# Shaping a minibinder against ribonuclease VapC3

The surface that this minibinder covered on ribonuclease VapC3, from Methanomicrobiales, consisted mostly of helices and loops, with nonpolar patches lying among many acidic side chains. The 76-residue binder lay across it with its second and third helices.

Target sequence: MHDSVVLDSSIIAAIFFPEKISMNAIEVAEGNDCTTVDLAYAEVANVAWKRASQSEISIEDIKTALTESQAFIRETCRVIPAHDLVAEAFDMACSSRITIYDALFLAAAARCGFPLVTADSRLYSAVRKNFSIRLIR

Starting binder sequence: MEYEELKRKVLAEHGDSKFPGKLMLLIRYLHEELPPTMSDEEFEREAVRRIGDALSFVERGFERERREVRRERGEQ

Co-folded model of the target and the binder:
Amino acid sequence: MHDSVVLDSSIIAAIFFPEKISMNAIEVAEGNDCTTVDLAYAEVANVAWKRASQSEISIEDIKTALTESQAFIRETCRVIPAHDLVAEAFDMACSSRITIYDALFLAAAARCGFPLVTADSRLYSAVRKNFSIRLIR
Amino acid sequence: MEYEELKRKVLAEHGDSKFPGKLMLLIRYLHEELPPTMSDEEFEREAVRRIGDALSFVERGFERERREVRRERGEQ
């Protein structure tokens, strides 16, 4: 049986939109059963949009990679609706002084009893003393 | 190594991937990130290897999910 993790959008984006941490993100995702929040669809699309405005890569290739990332979330992850997490996430956002968007993933992780995996060192530092969280560098 | 030459060599090895978008992004990324002091042979070998690793993970994830759904439904 694989262990389970919650992936935030930074990890899923790294799998499909290459950056320094991409291979480490892939290793974590491959080693575990993956859960995420449906907000990830939108946040990964925002990464694709930023790449389209900042790179020499064709917009067609970026759109294709975005489609592939959306299929990964839909077909390979257990997806929790953000609206089911809002009350828990709001409490966490207030108490830990993090965004509601980050708190949605943290709330999913806490509810499931899984660690949150993130590439965001500021999020990690803000919550690591109170929540199970792994930072991918 | 020049970008178009790397692209051609990588596509010769991985061009039938079910993730062509991810593949194209990987080629551009590695062309920019791998040391320009590598020989062309080393550059090609390393790019092809890293791209293969990244593609294999996603492909295995999709195939595992398809088997689990089929087994749960009693279908082939």

All structures and binding outcomes here came from computation, and none was measured at the bench. Each trial altered the baseline, meaning the best design so far, and was compared with it.

## The two contact helices

Trial 1 changed binder leucine 25 to arginine. This helix 2 leucine had rested among target Phe17, Pro18, Ile57, Asp61 and Ile62. Relative to the baseline, predicted affinity was lowered. The variant could not be placed reliably on the target, perhaps because a charged group suited this largely nonpolar patch poorly.

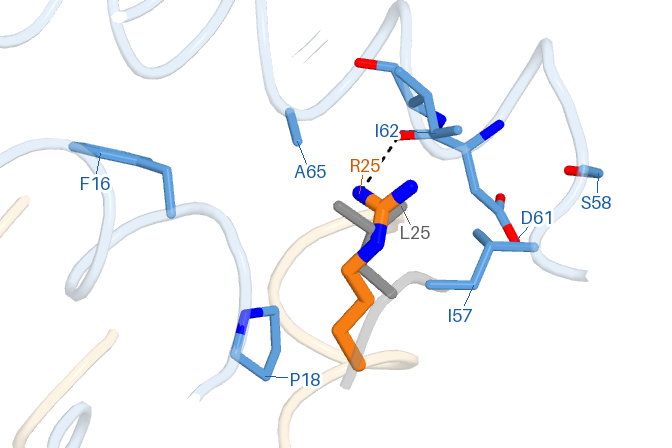
Binder leucine 25 (gray) to arginine (orange), with target residues in blue, including Pro18, Ile57 and Ile62. Here and below, any dashes link polar atoms that lie close in one sampled model; the text goes by what most predictions agree on, which may be fewer bonds.

Trial 2 changed binder lysine 22 to arginine and arginine 60 to tryptophan. The lysine had touched target Phe16 and hydrogen-bonded to the backbone of target Ile15, while its own backbone bonded to target Glu68. The arginine had formed a salt bridge with target Glu30. Set against the baseline, the variant's modelled binding was inferior. Its placement was uncertain, and although tryptophan cannot form a salt bridge, neither change could be blamed alone.

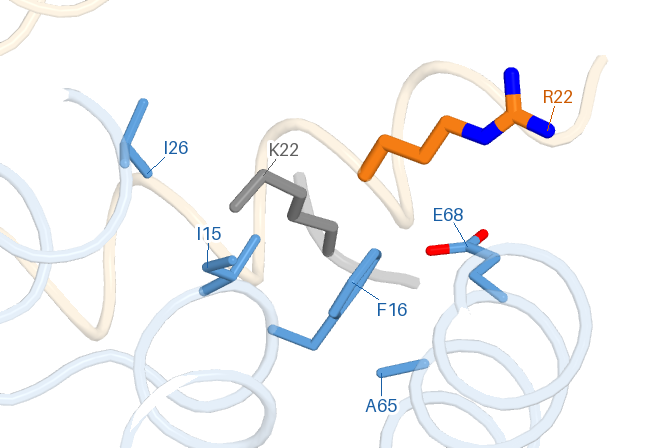
Binder lysine 22 to arginine, overlaid on the earlier pose near target Ile15, Phe16 and Glu68.

Trial 3 changed binder glycine 21 to tyrosine, where the backbone had hydrogen-bonded to target Glu68. With tyrosine installed, the design was predicted to be an inferior binder. No dependable arrangement emerged. Glycine lets a helix approach its partner closely, and a ring may have lacked room.

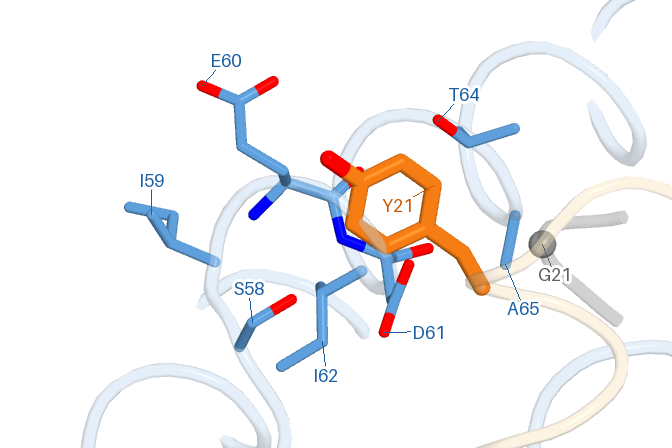
Binder glycine 21 to tyrosine, overlaid on the earlier pose near target Asp61, Thr64 and Ala65.

Trial 4 changed binder leucine 25 to histidine, in the patch around target Phe17, Pro18 and Ile62. Taken on its own, the change appeared to disfavor computed binding. New contacts could not be assigned, but a flat, polar ring plausibly fitted less well than leucine.

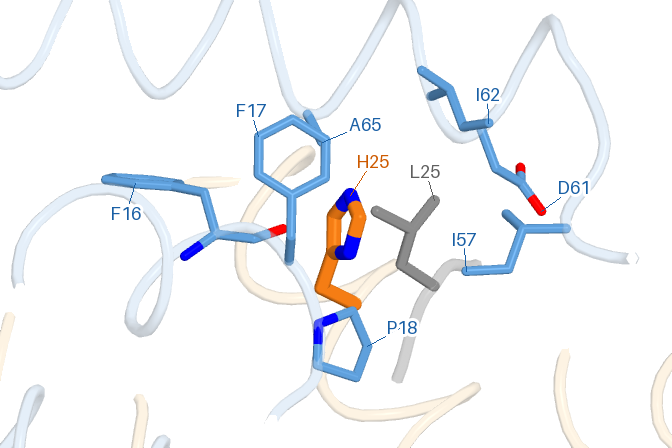
Binder leucine 25 to histidine, beside target Phe17, Pro18 and Ile62.

Trial 5 changed binder phenylalanine 57 to leucine, on helix 3, where the ring had leaned against target Ile26 and Glu30. In this binder, the change reduced predicted binding. There was no trustworthy model of the complex to explain why.

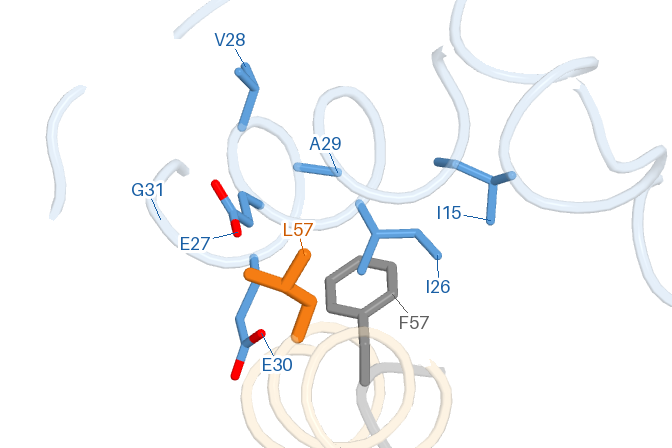
Binder phenylalanine 57 to leucine, overlaid on the earlier pose near target Ile26 and Glu30.

Trial 6 changed binder leucine 26 to phenylalanine and arginine 60 to tryptophan. The leucine had touched target Pro18, and the arginine had paired with target Glu30. With both changes, predicted affinity fell, so the starting design remained the baseline. The binder's position was unresolved; crowding at the proline, loss of the salt bridge or both could have contributed.

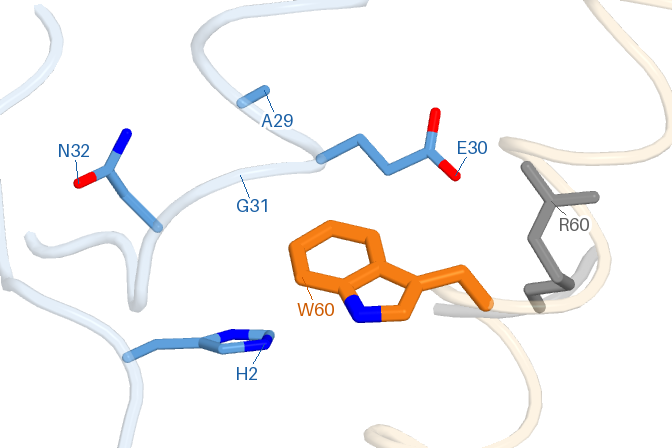
Binder arginine 60 to tryptophan, overlaid on the earlier pose near target Glu30 and Asn32.

## Around target Phe16 and Phe72

Trial 7 changed binder lysine 22 to leucine. The lysine had lain against target Phe16 and bonded to the backbone of target Ile15. Predicted affinity was raised greatly, and this variant became the baseline. Leucine gave up that bond but touched both target Phe16 and Pro18, and its backbone still bonded to target Glu68. A close approach between binder Glu32 and target Glu56, both acidic, also disappeared. Holding a positive charge against a nonpolar patch may have cost more than the hydrogen bond repaid.

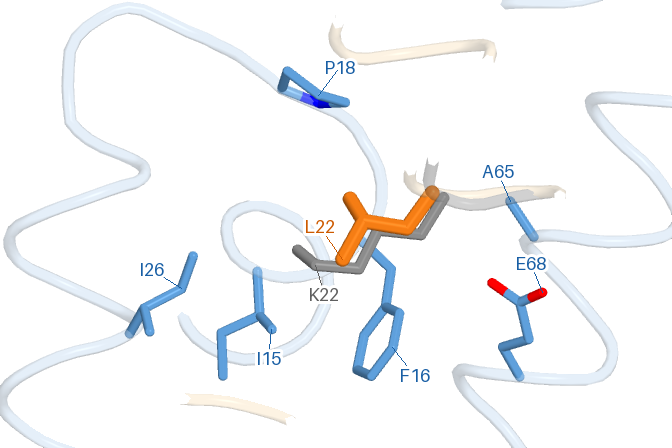
Binder lysine 22 to leucine, beside target Ile15, Phe16 and Pro18.

Trial 8 changed binder glycine 61 to isoleucine. The glycine had only grazed target Thr76. The variant's computed binding was superior to the baseline's, and the change was carried forward. Isoleucine reached target Ala29, Glu30, Phe72 and Thr76, probably filling an empty space well enough to outweigh a new approach between acidic binder Glu65 and target Asp33.

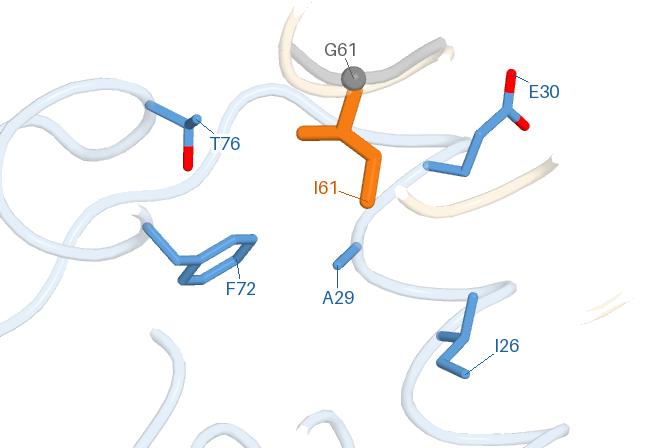
Binder glycine 61 to isoleucine, among target Ala29, Glu30, Phe72 and Thr76.

## Along the helix faces

Trial 9 changed binder arginine 28 to isoleucine and arginine 64 to lysine. The first arginine had formed a salt bridge with target Glu56 and touched target Ile57. The second had touched target His2 and hydrogen-bonded to the target backbone at Glu30 and Asn32. With both installed, the design was modelled as an equivalent binder and was not kept. Lysine preserved its predecessor's contacts, isoleucine retained only target Ile57, and binder Leu25 lost touch with target Asp61. The salt bridge therefore seemed dispensable in this combination.

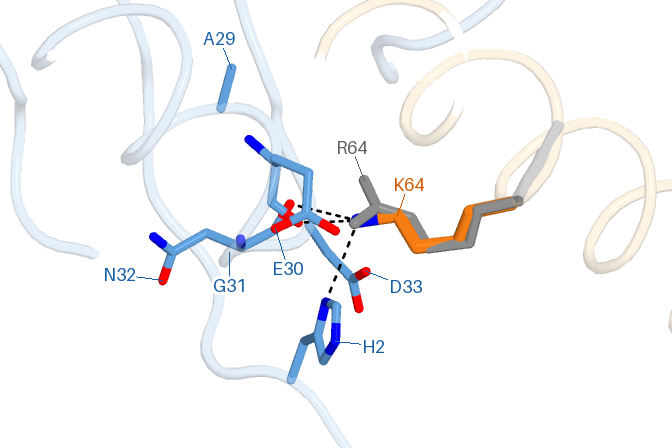
Binder arginine 64 to lysine, beside target His2, Glu30 and Asn32.

Trial 10 changed binder glutamate 32 to leucine and phenylalanine 62 to isoleucine. The glutamate had lacked a consistent partner, whereas the ring had spanned target Ala71, Phe72, Glu75 and Thr76. Taken together, the changes appeared to disfavor predicted binding. Leucine found no partner either, isoleucine reached only target Thr76, and binder Val58 parted from target Phe16. Losing the broad ring was the likelier cause, though it was not tested alone.

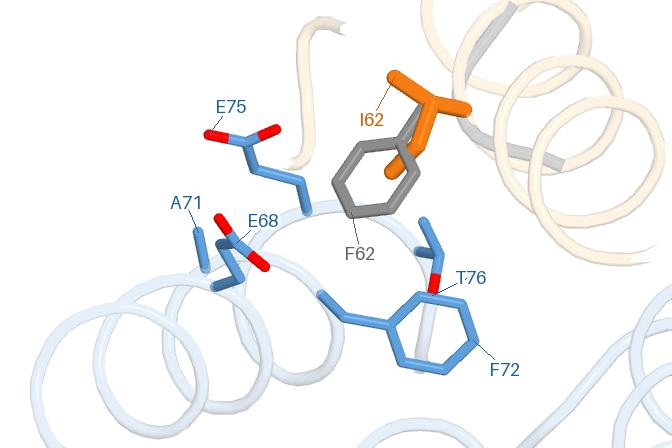
Binder phenylalanine 62 to isoleucine, beside target Ala71, Phe72, Glu75 and Thr76.

Trial 11 changed binder glycine 21 to glutamine and glutamate 68 to asparagine. The glycine's backbone had bonded to target Glu68, while the binder's own Glu68 had sat near the like charge of target Asp33. With this pair, predicted affinity fell sharply, and no reliable placement emerged. Together with the tyrosine result, this suggested little room at binder position 21, although the asparagine may have contributed.

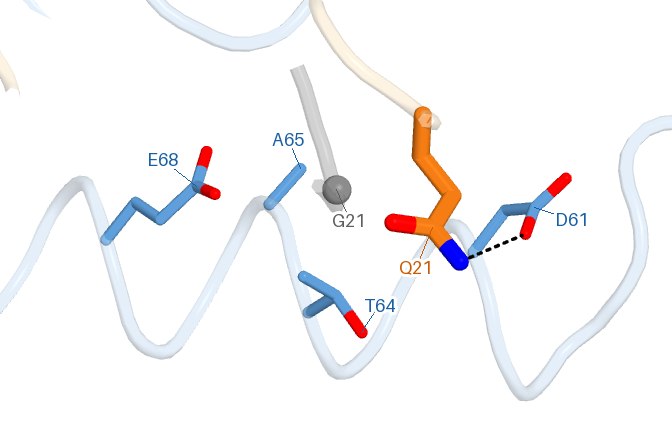
Binder glycine 21 to glutamine, near target Thr64, Ala65 and Glu68.

Trial 12 changed binder arginine 50 to glutamine, at a helix 3 position without lasting target contact. Computed affinity stayed about where it was, and the baseline stood. Glutamine also made no lasting contact, which probably explained the indifference.

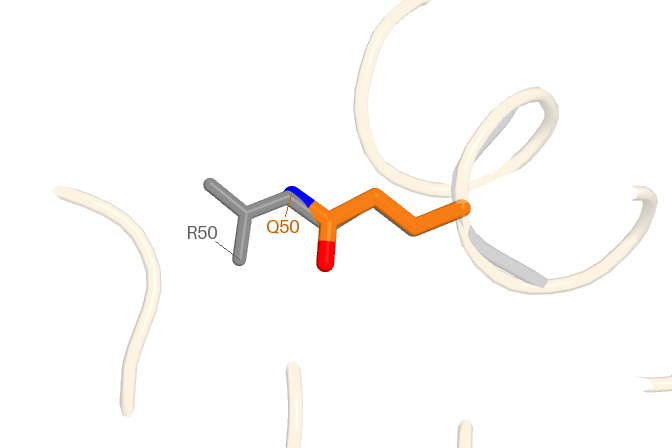
Binder arginine 50 to glutamine, with no target residue near enough to draw.

## Facing target Ile26 and Glu30

Trial 13 changed binder phenylalanine 57 to leucine and glutamate 65 to alanine. In this baseline, the ring had touched target Met23, Ile26, Glu27 and Glu30, while the glutamate had touched target Thr76 and lain near target Asp33. Predicted affinity was raised, and both changes entered the baseline.

Leucine kept contact with target Ile26 and Glu30, alanine still met target Thr76, and binder Arg60 settled against target Glu30. Relief of repulsion from target Asp33 was a plausible reason. However, the same leucine had fared worse alone in the starting design, a different background, so the separate contributions here remained unknown.

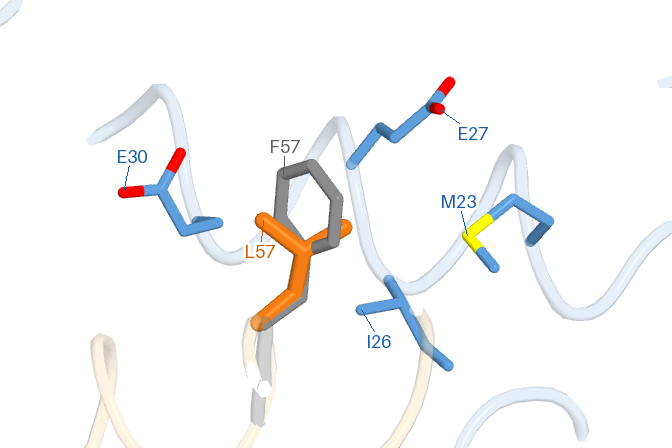
Binder phenylalanine 57 to leucine, facing target Met23, Ile26, Glu27 and Glu30.

Trial 14 changed binder leucine 22 to asparagine and leucine 57 to arginine. The former had touched target Phe16 and Pro18, the latter target Ile26 and Glu30. Set against the baseline, modelled binding was indistinguishable, and neither change was kept. Asparagine traded target Pro18 for a hydrogen bond to the backbone of target Ile15. Arginine added a salt bridge to target Glu30, against which binder Arg60 no longer nestled, and binder Leu25 gained contact with target Ile62. These gains and losses may have cancelled.

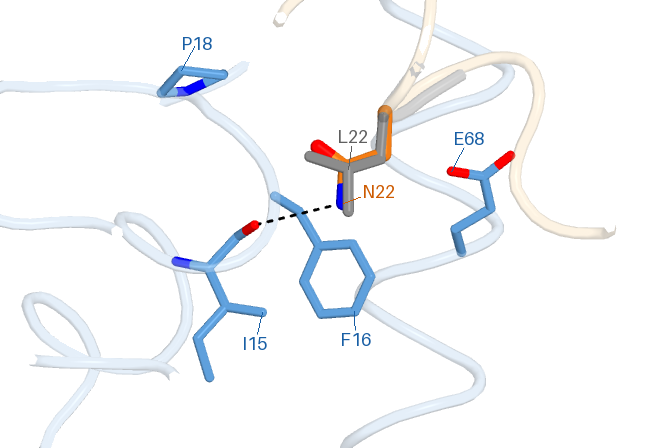
Binder leucine 22 to asparagine, beside target Ile15, Phe16 and Pro18.

Trial 15 changed binder leucine 57 to lysine, again at the contact with target Ile26 and Glu30. With lysine installed, the design was predicted to be an equivalent binder, leaving the baseline in place. Lysine additionally reached target Met23 and Glu27, and binder Asp53 met target Met23, but binder Arg60 lost its snug fit against target Glu30. Wider contact here apparently brought no net advantage.

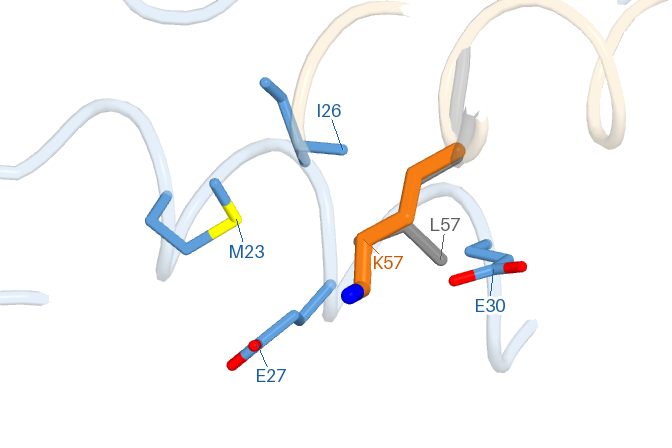
Binder leucine 57 to lysine, facing target Met23, Ile26, Glu27 and Glu30.

## Beside target Pro18 and Asp61

Trial 16 changed binder leucine 26 to isoleucine, where the leucine had rested on target Pro18. On its own, the change appeared neutral for predicted binding and was not adopted. Isoleucine kept the contact, although binder Leu22 lost its own with that proline. Similar size and nonpolar character probably made the two interchangeable.

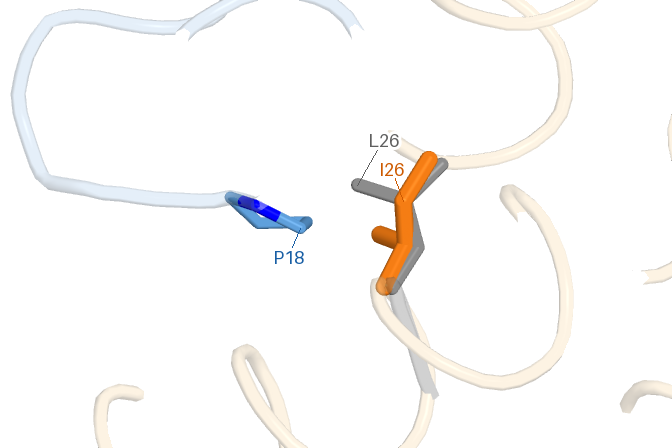
Binder leucine 26 to isoleucine, beside target Pro18.

Trial 17 changed binder methionine 24 to arginine. The methionine had lain against target Asp61. In this binder, the change did not appreciably alter computed binding, and methionine stayed. Arginine touched the same aspartate without forming a salt bridge, so it may have served simply as another long side chain.

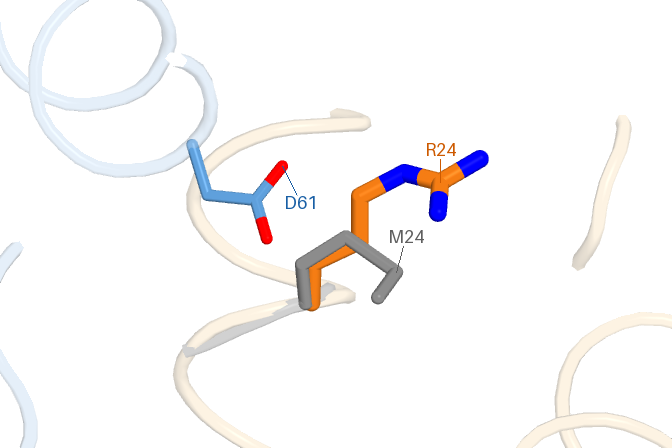
Binder methionine 24 to arginine, beside target Asp61.

Trial 18 changed binder methionine 24 to asparagine and leucine 25 to tyrosine. The methionine had touched target Asp61, and the leucine target Phe17, Pro18 and Ala65. With these changes, predicted affinity fell. Asparagine scarcely reached the aspartate. Tyrosine added contacts with target Ile57 and Ile62, but binder Val58 lost target Phe16. The larger ring may have shifted the binder, though the shorter asparagine could also have been responsible.

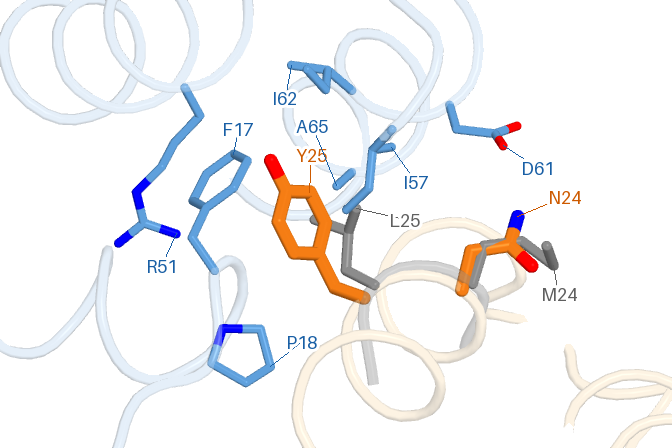
Binder leucine 25 to tyrosine and methionine 24 to asparagine, near target Phe17, Pro18, Asp61 and Ile62.

## The whole interface

The best design came from trial 13 and was predicted to bind far better than the start, with a confidently modelled interface. It carried lysine 22 to leucine, phenylalanine 57 to leucine, glycine 61 to isoleucine and glutamate 65 to alanine.

Final binder sequence: MEYEELKRKVLAEHGDSKFPGLLMLLIRYLHEELPPTMSDEEFEREAVRRIGDALSLVERIFERARREVRRERGEQ

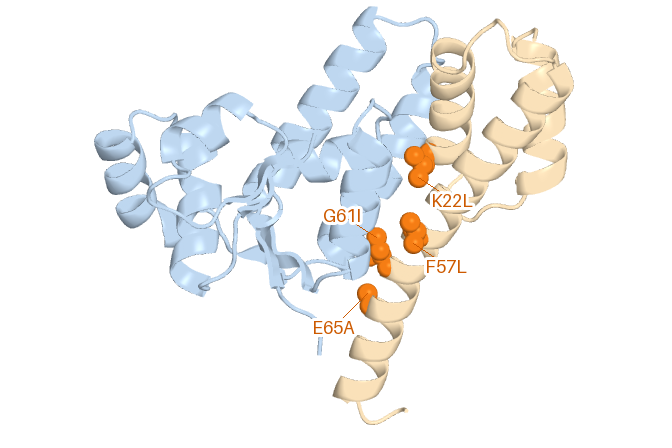
The final complex, with the target pale blue, the binder pale orange and side chains differing from the start as orange spheres.

On binder helix 2, the predictions favored glycine at 21, with its backbone bonded to target Glu68, and leucines at 22 and 25 against target Phe16, Phe17 and Pro18. An uncharged residue at binder position 22 seemed to matter most, since asparagine was also tolerated in one pairing. Either leucine or isoleucine served at binder position 26.

On binder helix 3, they favored a branched nonpolar side chain at 61 and, less certainly, an aromatic ring at 62, both against target Phe72 and Thr76. Small, neutral alanine at binder position 65 did well alongside leucine at 57, a position that then also accepted positive side chains. Binder Arg60 seemed worth retaining opposite target Glu30, though it was never changed alone.

The predictions argued against bulk at binder position 21, charged or ring-bearing replacements at 25, and possibly an acidic residue at 65. Despite the target's acidic surface, adding positive charge to the binder brought no predicted gain, whereas fitting nonpolar side chains to its nonpolar patches did.